# Shaping a helical minibinder against a lipocalin-like protein

Our target is a lipocalin-like protein from Burkholderiales: MTKLSRQVPGLTALSIFVAIGMQPLASCAASLRDQIVGRWEPVSQYVDQNGKRLEPFGAQPKGSVVYDASGHFVSVLQRGTLPRFASNNRATGSAEENKAIVQGSIAYFGTYTIDEHQRKLSMHFDGSTYPNWDGTDQVRPIELSGDELHIVVPAASIGGGVGHLFLRRAKDGFGK

We start from this 77-residue minibinder: SEEEKKLIAELKKLKEAVENGEISASEGLRQLAKIMEKLPDNASDELLEAFDEAHQVAFAAFRKAEAEEAESDSDSQ

Predicted structure:
Amino acid sequence: MTKLSRQVPGLTALSIFVAIGMQPLASCAASLRDQIVGRWEPVSQYVDQNGKRLEPFGAQPKGSVVYDASGHFVSVLQRGTLPRFASNNRATGSAEENKAIVQGSIAYFGTYTIDEHQRKLSMHFDGSTYPNWDGTDQVRPIELSGDELHIVVPAASIGGGVGHLFLRRAKDGFGK
Amino acid sequence: SEEEKKLIAELKKLKEAVENGEISASEGLRQLAKIMEKLPDNASDELLEAFDEAHQVAFAAFRKAEAEEAESDSDSQ
């Protein structure tokens, strides 16, 4: 049983040396601005109101959050399930259906910038399904590590608490 | 500048309040975001350093509080 020294075929020493010399410099050049570009999916979201945790989108939120390379964002977040319109017509929902869908979803879009040093996301809202954000600016502290992004929403649209949005990079090729 | 000196003092106070547990990590991050809104485009190195320290402390405190809550929930079940 002396086969522990077996080498894996296909590993080339030249490729390793070139990659080592270039990869450390390239890795150091990857900026937060570059890393945030792509599509992200929610892992969890909650609002902290003085230690009380609210989950407006439930334990299993779904959605899509996109930051493009040109400085535009689009975000859609919702509860994992929303009531269907019984009438099959979004113009004729019951009051309960309309309330549940409004309270269980949010979408917004606009322009953004990244400050690399402060790890902050600056956003200008061109439009939102929470219209009180239309035309406003927000600054959101962020932390990005690998494929995980944490966005802090200092004044959540629900109750003025602190929102915490945890995202994971989508595997659909958008962020490649 | 006097505006930058005020911001540096705010950041140091925020960092200490979070470190000492006088405010929650979430409240610390809220206050950090308010200071972020006031940062000038040409902020001095001293101001940027004070901000980076407060940022690191606030997020570290948040991660610590999350880990303690998860641990407590597991123990209490």
């Amino acid at each position: 049983m002396t086969k522990l020294s077996r080498q894996v075929p296909g590993l080339t020493a030249l490729s390793i040396f070139v990659a080592i010399g270039m990869q450390p410099l390239a890795s150091c050049a990857a900026s937060l601005r570059d890393q945030i570009v792509g599509r992200w999916e929610p892992v969890s979201q909650y609002v902290d109101q003085n230690g009380k945790r609210l989950e407006p989108f439930g334990a299993q939120p779904k959605g899509s959050v996109v930051y493009d390379a040109s400085g535009h964002f689009v975000s859609v977040l919702q509860r994992g399930t929303l009531p269907r319109f019984a009438s099959n017509n979004r113009a004729t929902g019951s009051a309960e259906e309309n309330k549940a869908i409004v309270q269980g979803s949010i979408a917004y879009f606009g322009t953004y910038t990244i400050d690399e040093h402060q790890r902050k996301l600056s956003m200008h809202f061109d439009g939102s399904t929470y219209p009180n954000w239309d035309g406003t600016d927000q600054v959101r502290p962020i932390e990005l590590s690998g494929d995980e992004l944490h966005i802090v929403v200092p004044a959540a649209s629900i109750g003025g608490g602190v929102g915490h949005l945890f995202l994971r990079r989508a595997k659909d090729g958008f962020g490649k | 500048s006097e505006e930058e000196k005020k911001l540096i003092a705010e950041l140091k106070k925020l960092k200490e309040a979070v470190e000492n547990g006088e405010i929650s990590a979430s409240e610390g991050l809220r206050q950090l975001a308010k200071i972020m809104e006031k940062l000038p485009d040409n902020a001095s190195d001293e101001l940027l350093e004070a901000f980076d320290e407060a940022h690191q402390v606030a997020f570290a405190a948040f991660r610590k509080a999350e880990a303690e809550e998860a641990e407590s929930d597991s123990d209490s079940q």

The site lies mostly on the target's strands. It includes a largely nonpolar stretch around V139, P141 and V152, a polar segment from H117 to K120, and an aromatic group of Y46, H150, H164 and F166, with charged D48, R53 and E143 nearby. The binder meets it with its second and third helices and the loop between them.

All the structures and binding effects here are computed rather than measured, so they may be mistaken. Each candidate makes one or two replacements in the binder and is compared with the reference, our best design up to that point.

## Along the third helix

We begin with F59->Y and R63->I, and predicted affinity is far lower. In the reference, F59 rests against the target's P141, I142, E143, H150 and V152, while R63 forms a salt bridge with E143. The candidate has no reliable bound arrangement. Tyrosine may push a hydroxyl into a snug space, and isoleucine cannot pair with a charge, but we cannot separate the two effects.

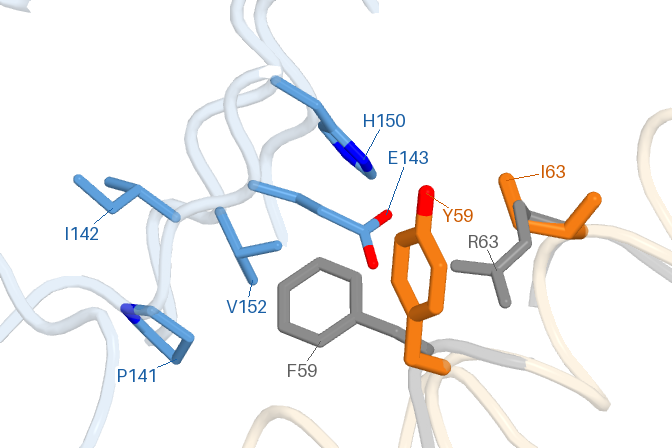
F59->Y and R63->I are overlaid on the reference pose near target P141, E143 and V152, with old side chains gray, new ones orange and target residues blue. These views use one predicted model apiece and draw its polar contacts as dashes; some don't hold up in repeat predictions, and the text doesn't count them.

Next comes F51->W, which finishes far behind in the prediction. The binder's F51 lies against target Q118, and with tryptophan the complex can no longer be modelled with confidence. The larger double ring probably needs more room than this spot offers.

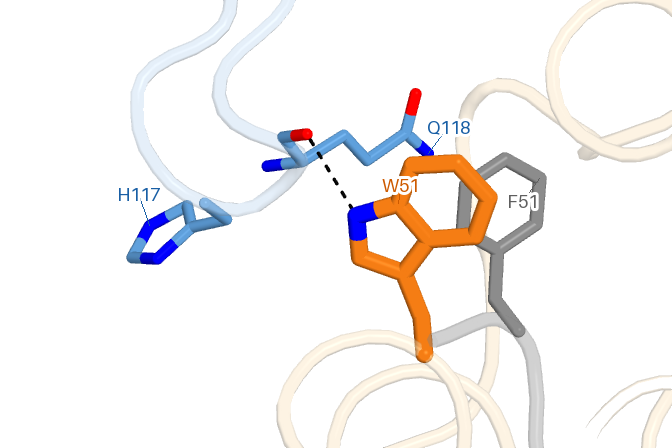
F51->W is shown beside target H117 and Q118.

H55->Y with E69->A gives a predicted gain. Tyrosine keeps the histidine's packing against target R119 and adds a hydrogen bond to the backbone of I142, plausibly because its hydroxyl reaches farther. The binder's P40 also picks up a backbone hydrogen bond to target Q118. E69 only grazed target R53, and alanine makes no lasting contact. Tyrosine is the tempting explanation, though it is not tested alone. Both replacements enter the reference.

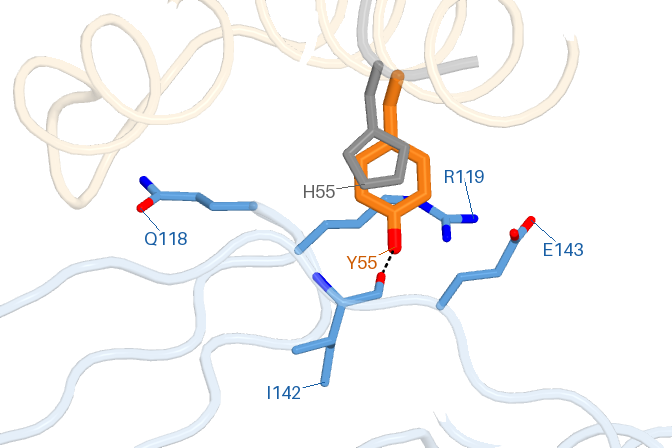
H55->Y is shown among target Q118, R119, I142 and E143.

For D52->E with F59->H, the prediction is a large loss. Glutamate preserves the aspartate's salt bridge to target R119. Histidine, however, retains only E143 from the phenylalanine's broad set of neighbors, and the binder shifts, bringing its E66 against target F166. A smaller, more polar ring seems a poor filling for this space, although the longer acid at 52 may contribute.

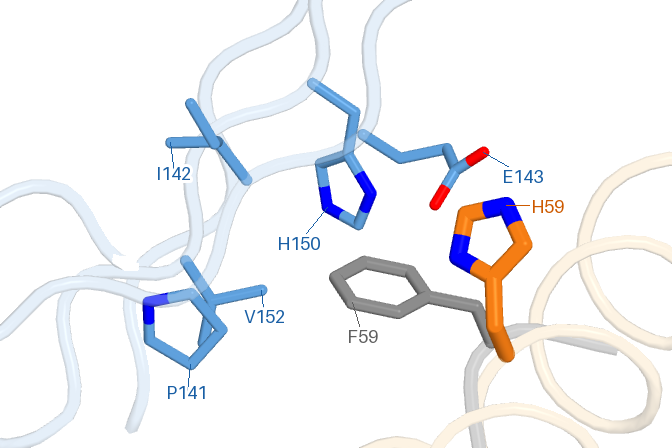
F59->H is shown with target P141, I142, E143, H150 and V152.

Now take L48->R with R63->L: predicted affinity is much lower. The binder's L48 sits against target H117 and Q118, and the model cannot place the candidate convincingly. Arginine brings positive charge toward a segment already carrying R119 and K120, while leucine at 63 gives up the salt bridge to E143. Either could be costly.

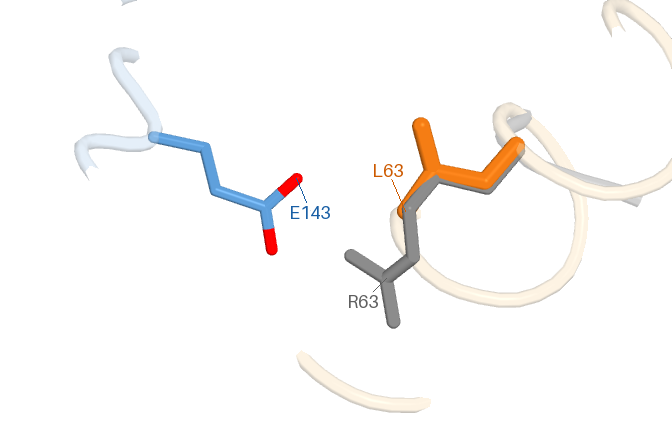
R63->L is overlaid on the reference pose beside target E143.

Y55->W comes out far behind in the prediction, with no dependable binding mode. Tryptophan is still aromatic, but it is wider and lacks the hydroxyl suited to reaching the target's I142 backbone. Since histidine and tyrosine both fit against R119, I would suspect the extra bulk.

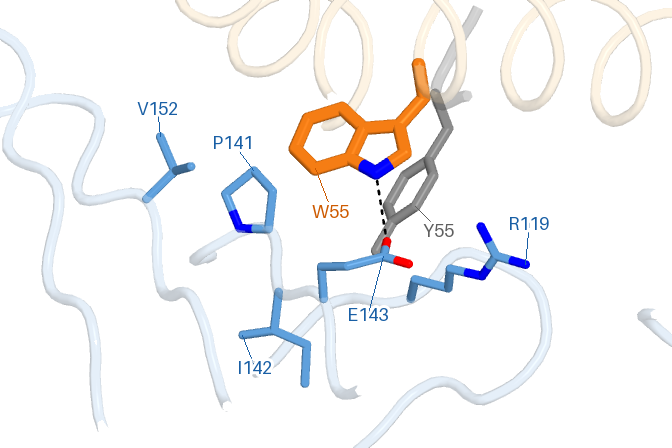
Y55->W is shown near target R119, P141, I142, E143 and V152.

## The second helix and the aromatic patch

With S26->A, we see a large predicted loss. This serine on the second helix hydrogen-bonds to target D48 and H164 and nestles against V162. Alanine removes only the hydroxyl, yet the placement of the binder becomes uncertain. Those hydrogen bonds likely help hold the helix in position.

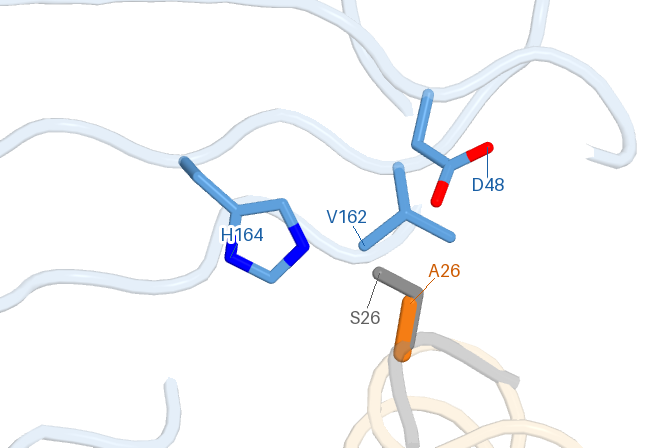
S26->A is overlaid on the reference pose near target D48, V162 and H164.

The next candidate combines R30->E and E66->A, and its predicted affinity is far lower. R30 lies across target P154 and V162. E66, on the third helix, packs against and hydrogen-bonds to target Y46 and forms a salt bridge with R53. No trustworthy complex emerges. Glutamate shortens one side chain and reverses its charge, while alanine strips the other of its polar group, so blame could fall on either.

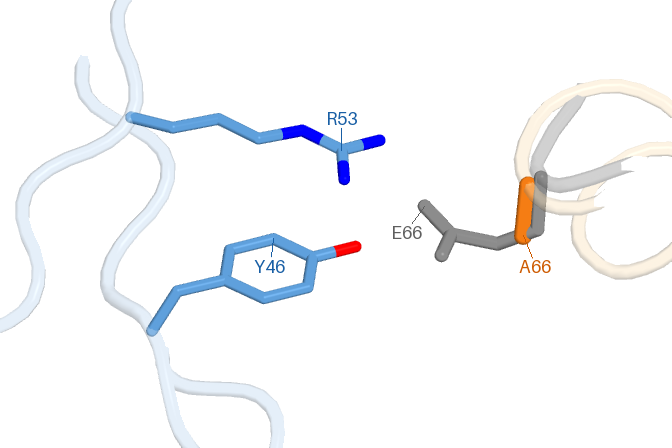
E66->A is overlaid on the reference pose beside target Y46 and R53.

L48->D together with F62->K lands far behind in the prediction. The reference has L48 against target H117 and Q118, and F62 against the rings of H150, H164 and F166. The candidate has no convincing fit. Both replacements put a charge where a nonpolar group was partly covered, and shielding those charges from water may be expensive.

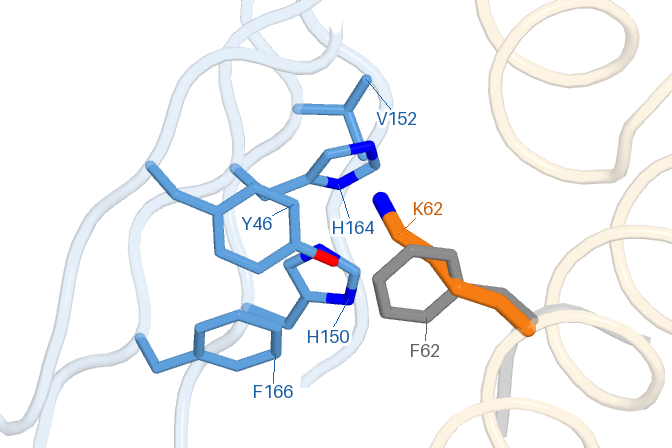
F62->K is overlaid on the reference pose among target Y46, H150, V152, H164 and F166.

L29->K on its own produces a large predicted loss. The binder's leucine packs against target V152, and with lysine the model finds no clear way to seat the binder. Valine offers a charged amine no partner, which suggests that this position needs to stay nonpolar.

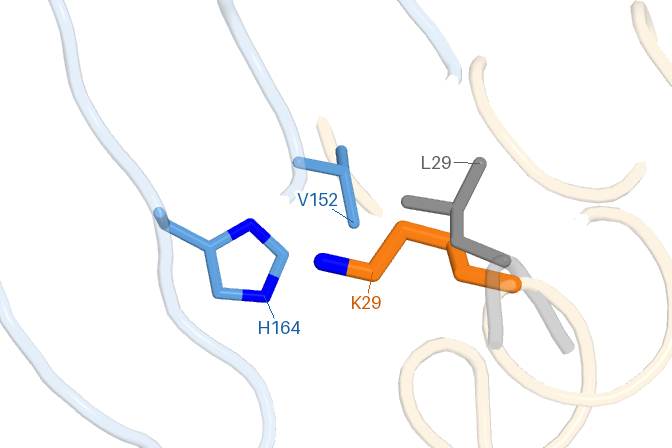
L29->K is overlaid on the reference pose near target V152 and H164.

## The connecting loop and the helices beside it

In the binder's loop, A43->L makes predicted affinity much higher. Alanine scarcely reaches target Q118, whereas leucine packs against it. The longer side chain appears to fill unused space, and even a polar residue like glutamine has a carbon stem to lean on. The gain comes despite losing the backbone hydrogen bond from binder P40 to Q118. We carry L43 forward.

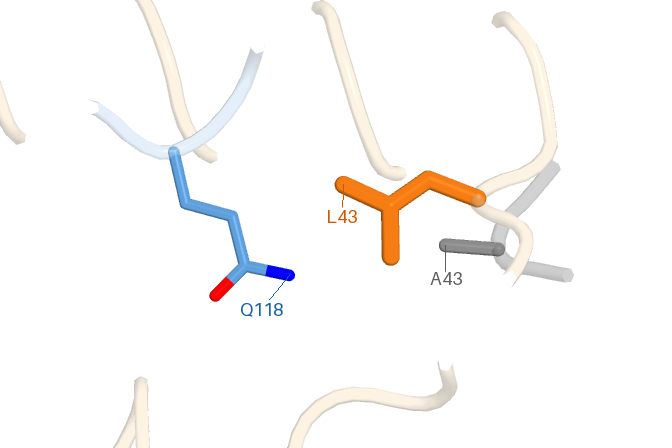
A43->L is shown beside target Q118, with the previous binder overlaid on the new pose.

On the second helix, A33->Y comes out far behind in the prediction. Alanine sits against the target's P141 and P154, and with tyrosine there is no reliable bound structure. The helix probably approaches these prolines too closely to admit a ring. Added bulk seems useful only where there is space for it.

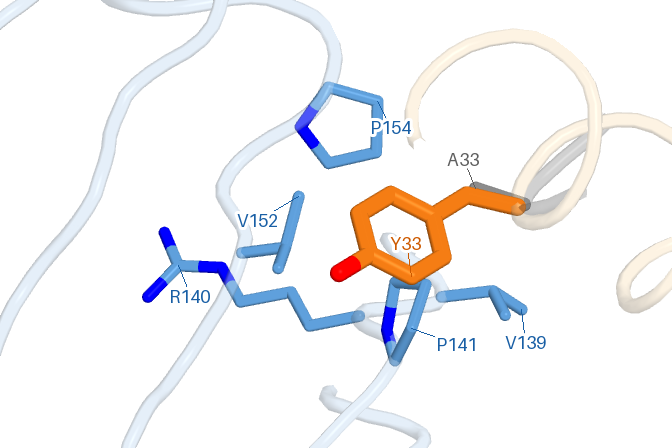
A33->Y is overlaid on the reference pose near target V139, P141, V152 and P154.

L48->Q with F51->H brings a predicted gain. The old side chains simply packed against target H117 and Q118, respectively. The new ones keep that packing and add hydrogen bonds, Q48 to the H117 backbone and H51 to the Q118 backbone. The bond from binder P40 to Q118 also returns. Neutral polar groups of moderate size appear to suit this exposed backbone, though we cannot divide the credit. The pair joins the reference.

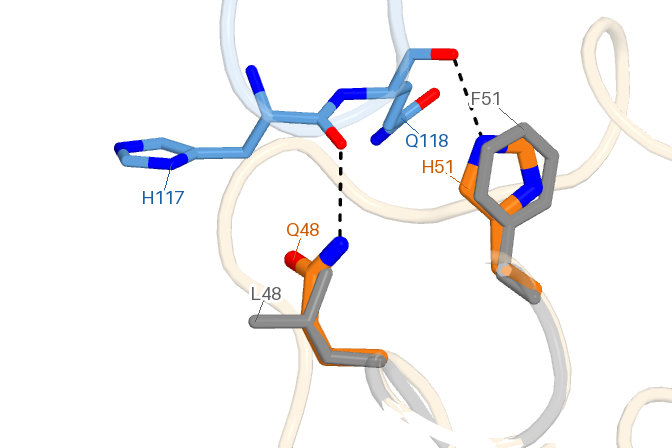
L48->Q and F51->H are shown against target H117 and Q118.

## Across the strand surface

E37->R with F59->L leaves predicted affinity far lower. In the reference, E37 touches target V139 and F59 occupies its space beside P141 and V152. The candidate binds in a different orientation in the model, with R37 against Y46 and F166, and L59 against V162. Leucine may be too small to hold the original arrangement, or the charge reversal may disturb it.

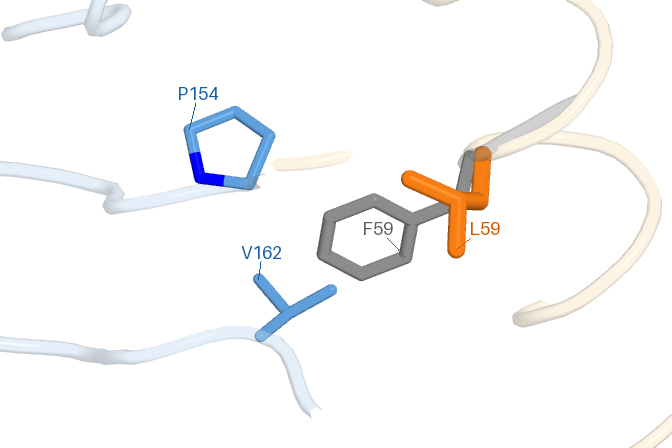
F59->L is shown near target P154 and V162, with the previous binder overlaid on the new pose.

With L39->I and F62->N, predicted affinity is essentially unchanged. Isoleucine packs against target Q118 just as leucine does. Asparagine gives up the phenylalanine's packing with target Y46, H150, H164 and F166 but hydrogen-bonds to Y46. Binder E66 now touches F166, and the P40 hydrogen bond disappears. These exchanges may offset one another, though the contacts do not fully explain the tie. We keep the reference.

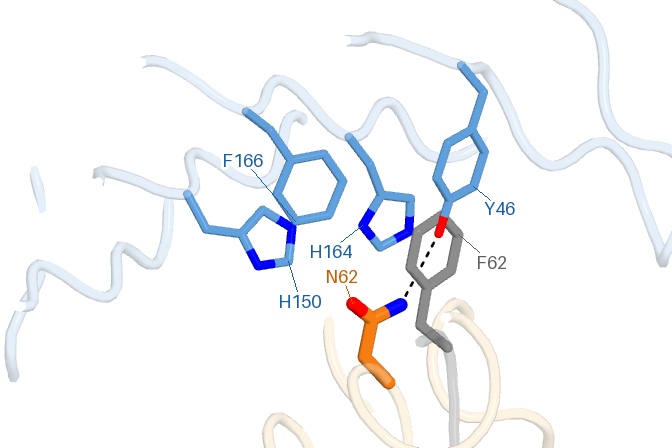
F62->N is shown among target Y46, H150, H164 and F166.

## What this target wants

The best design carries A43->L, L48->Q, F51->H, H55->Y and E69->A. Its interface is confidently modelled, and its predicted affinity is far higher than that of the starting binder.

Its sequence is: SEEEKKLIAELKKLKEAVENGEISASEGLRQLAKIMEKLPDNLSDELQEAHDEAYQVAFAAFRKAEAEAAESDSDSQ

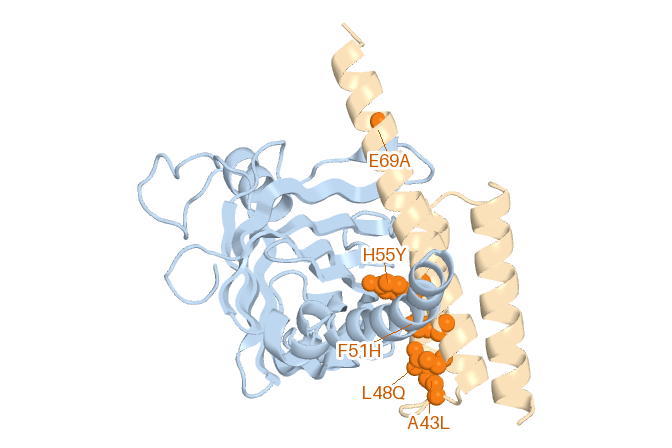
The final complex shows the target in pale blue and the binder in pale orange, with side chains that differ from the start as orange spheres.

On the binder's second helix, the predictions favor a small hydroxyl at 26 for target D48 and H164, a nonpolar side chain at 29 against V152, and a tiny one at 33 beside the prolines. Along the target's H117 to R119 segment, they favor leucine at 43 for packing, with glutamine at 48 and histidine at 51 to engage the backbone. Tyrosine at 55 links R119 to the backbone of I142.

Keeping F59 and the salt bridges of R63 and E66 is also favored, with the caution that these positions change only in paired replacements. Position 62 looks more forgiving, since asparagine is tolerated alongside L39->I.

The predictions argue against large rings at 33, tryptophan at 51 or 55, and removing the hydroxyl at 26. They also discourage a charge at 29 and, less certainly, at 48 or 62. Overall, they favor preserving the close fit over the strands while adding well-sized packing and backbone hydrogen bonds at its edge.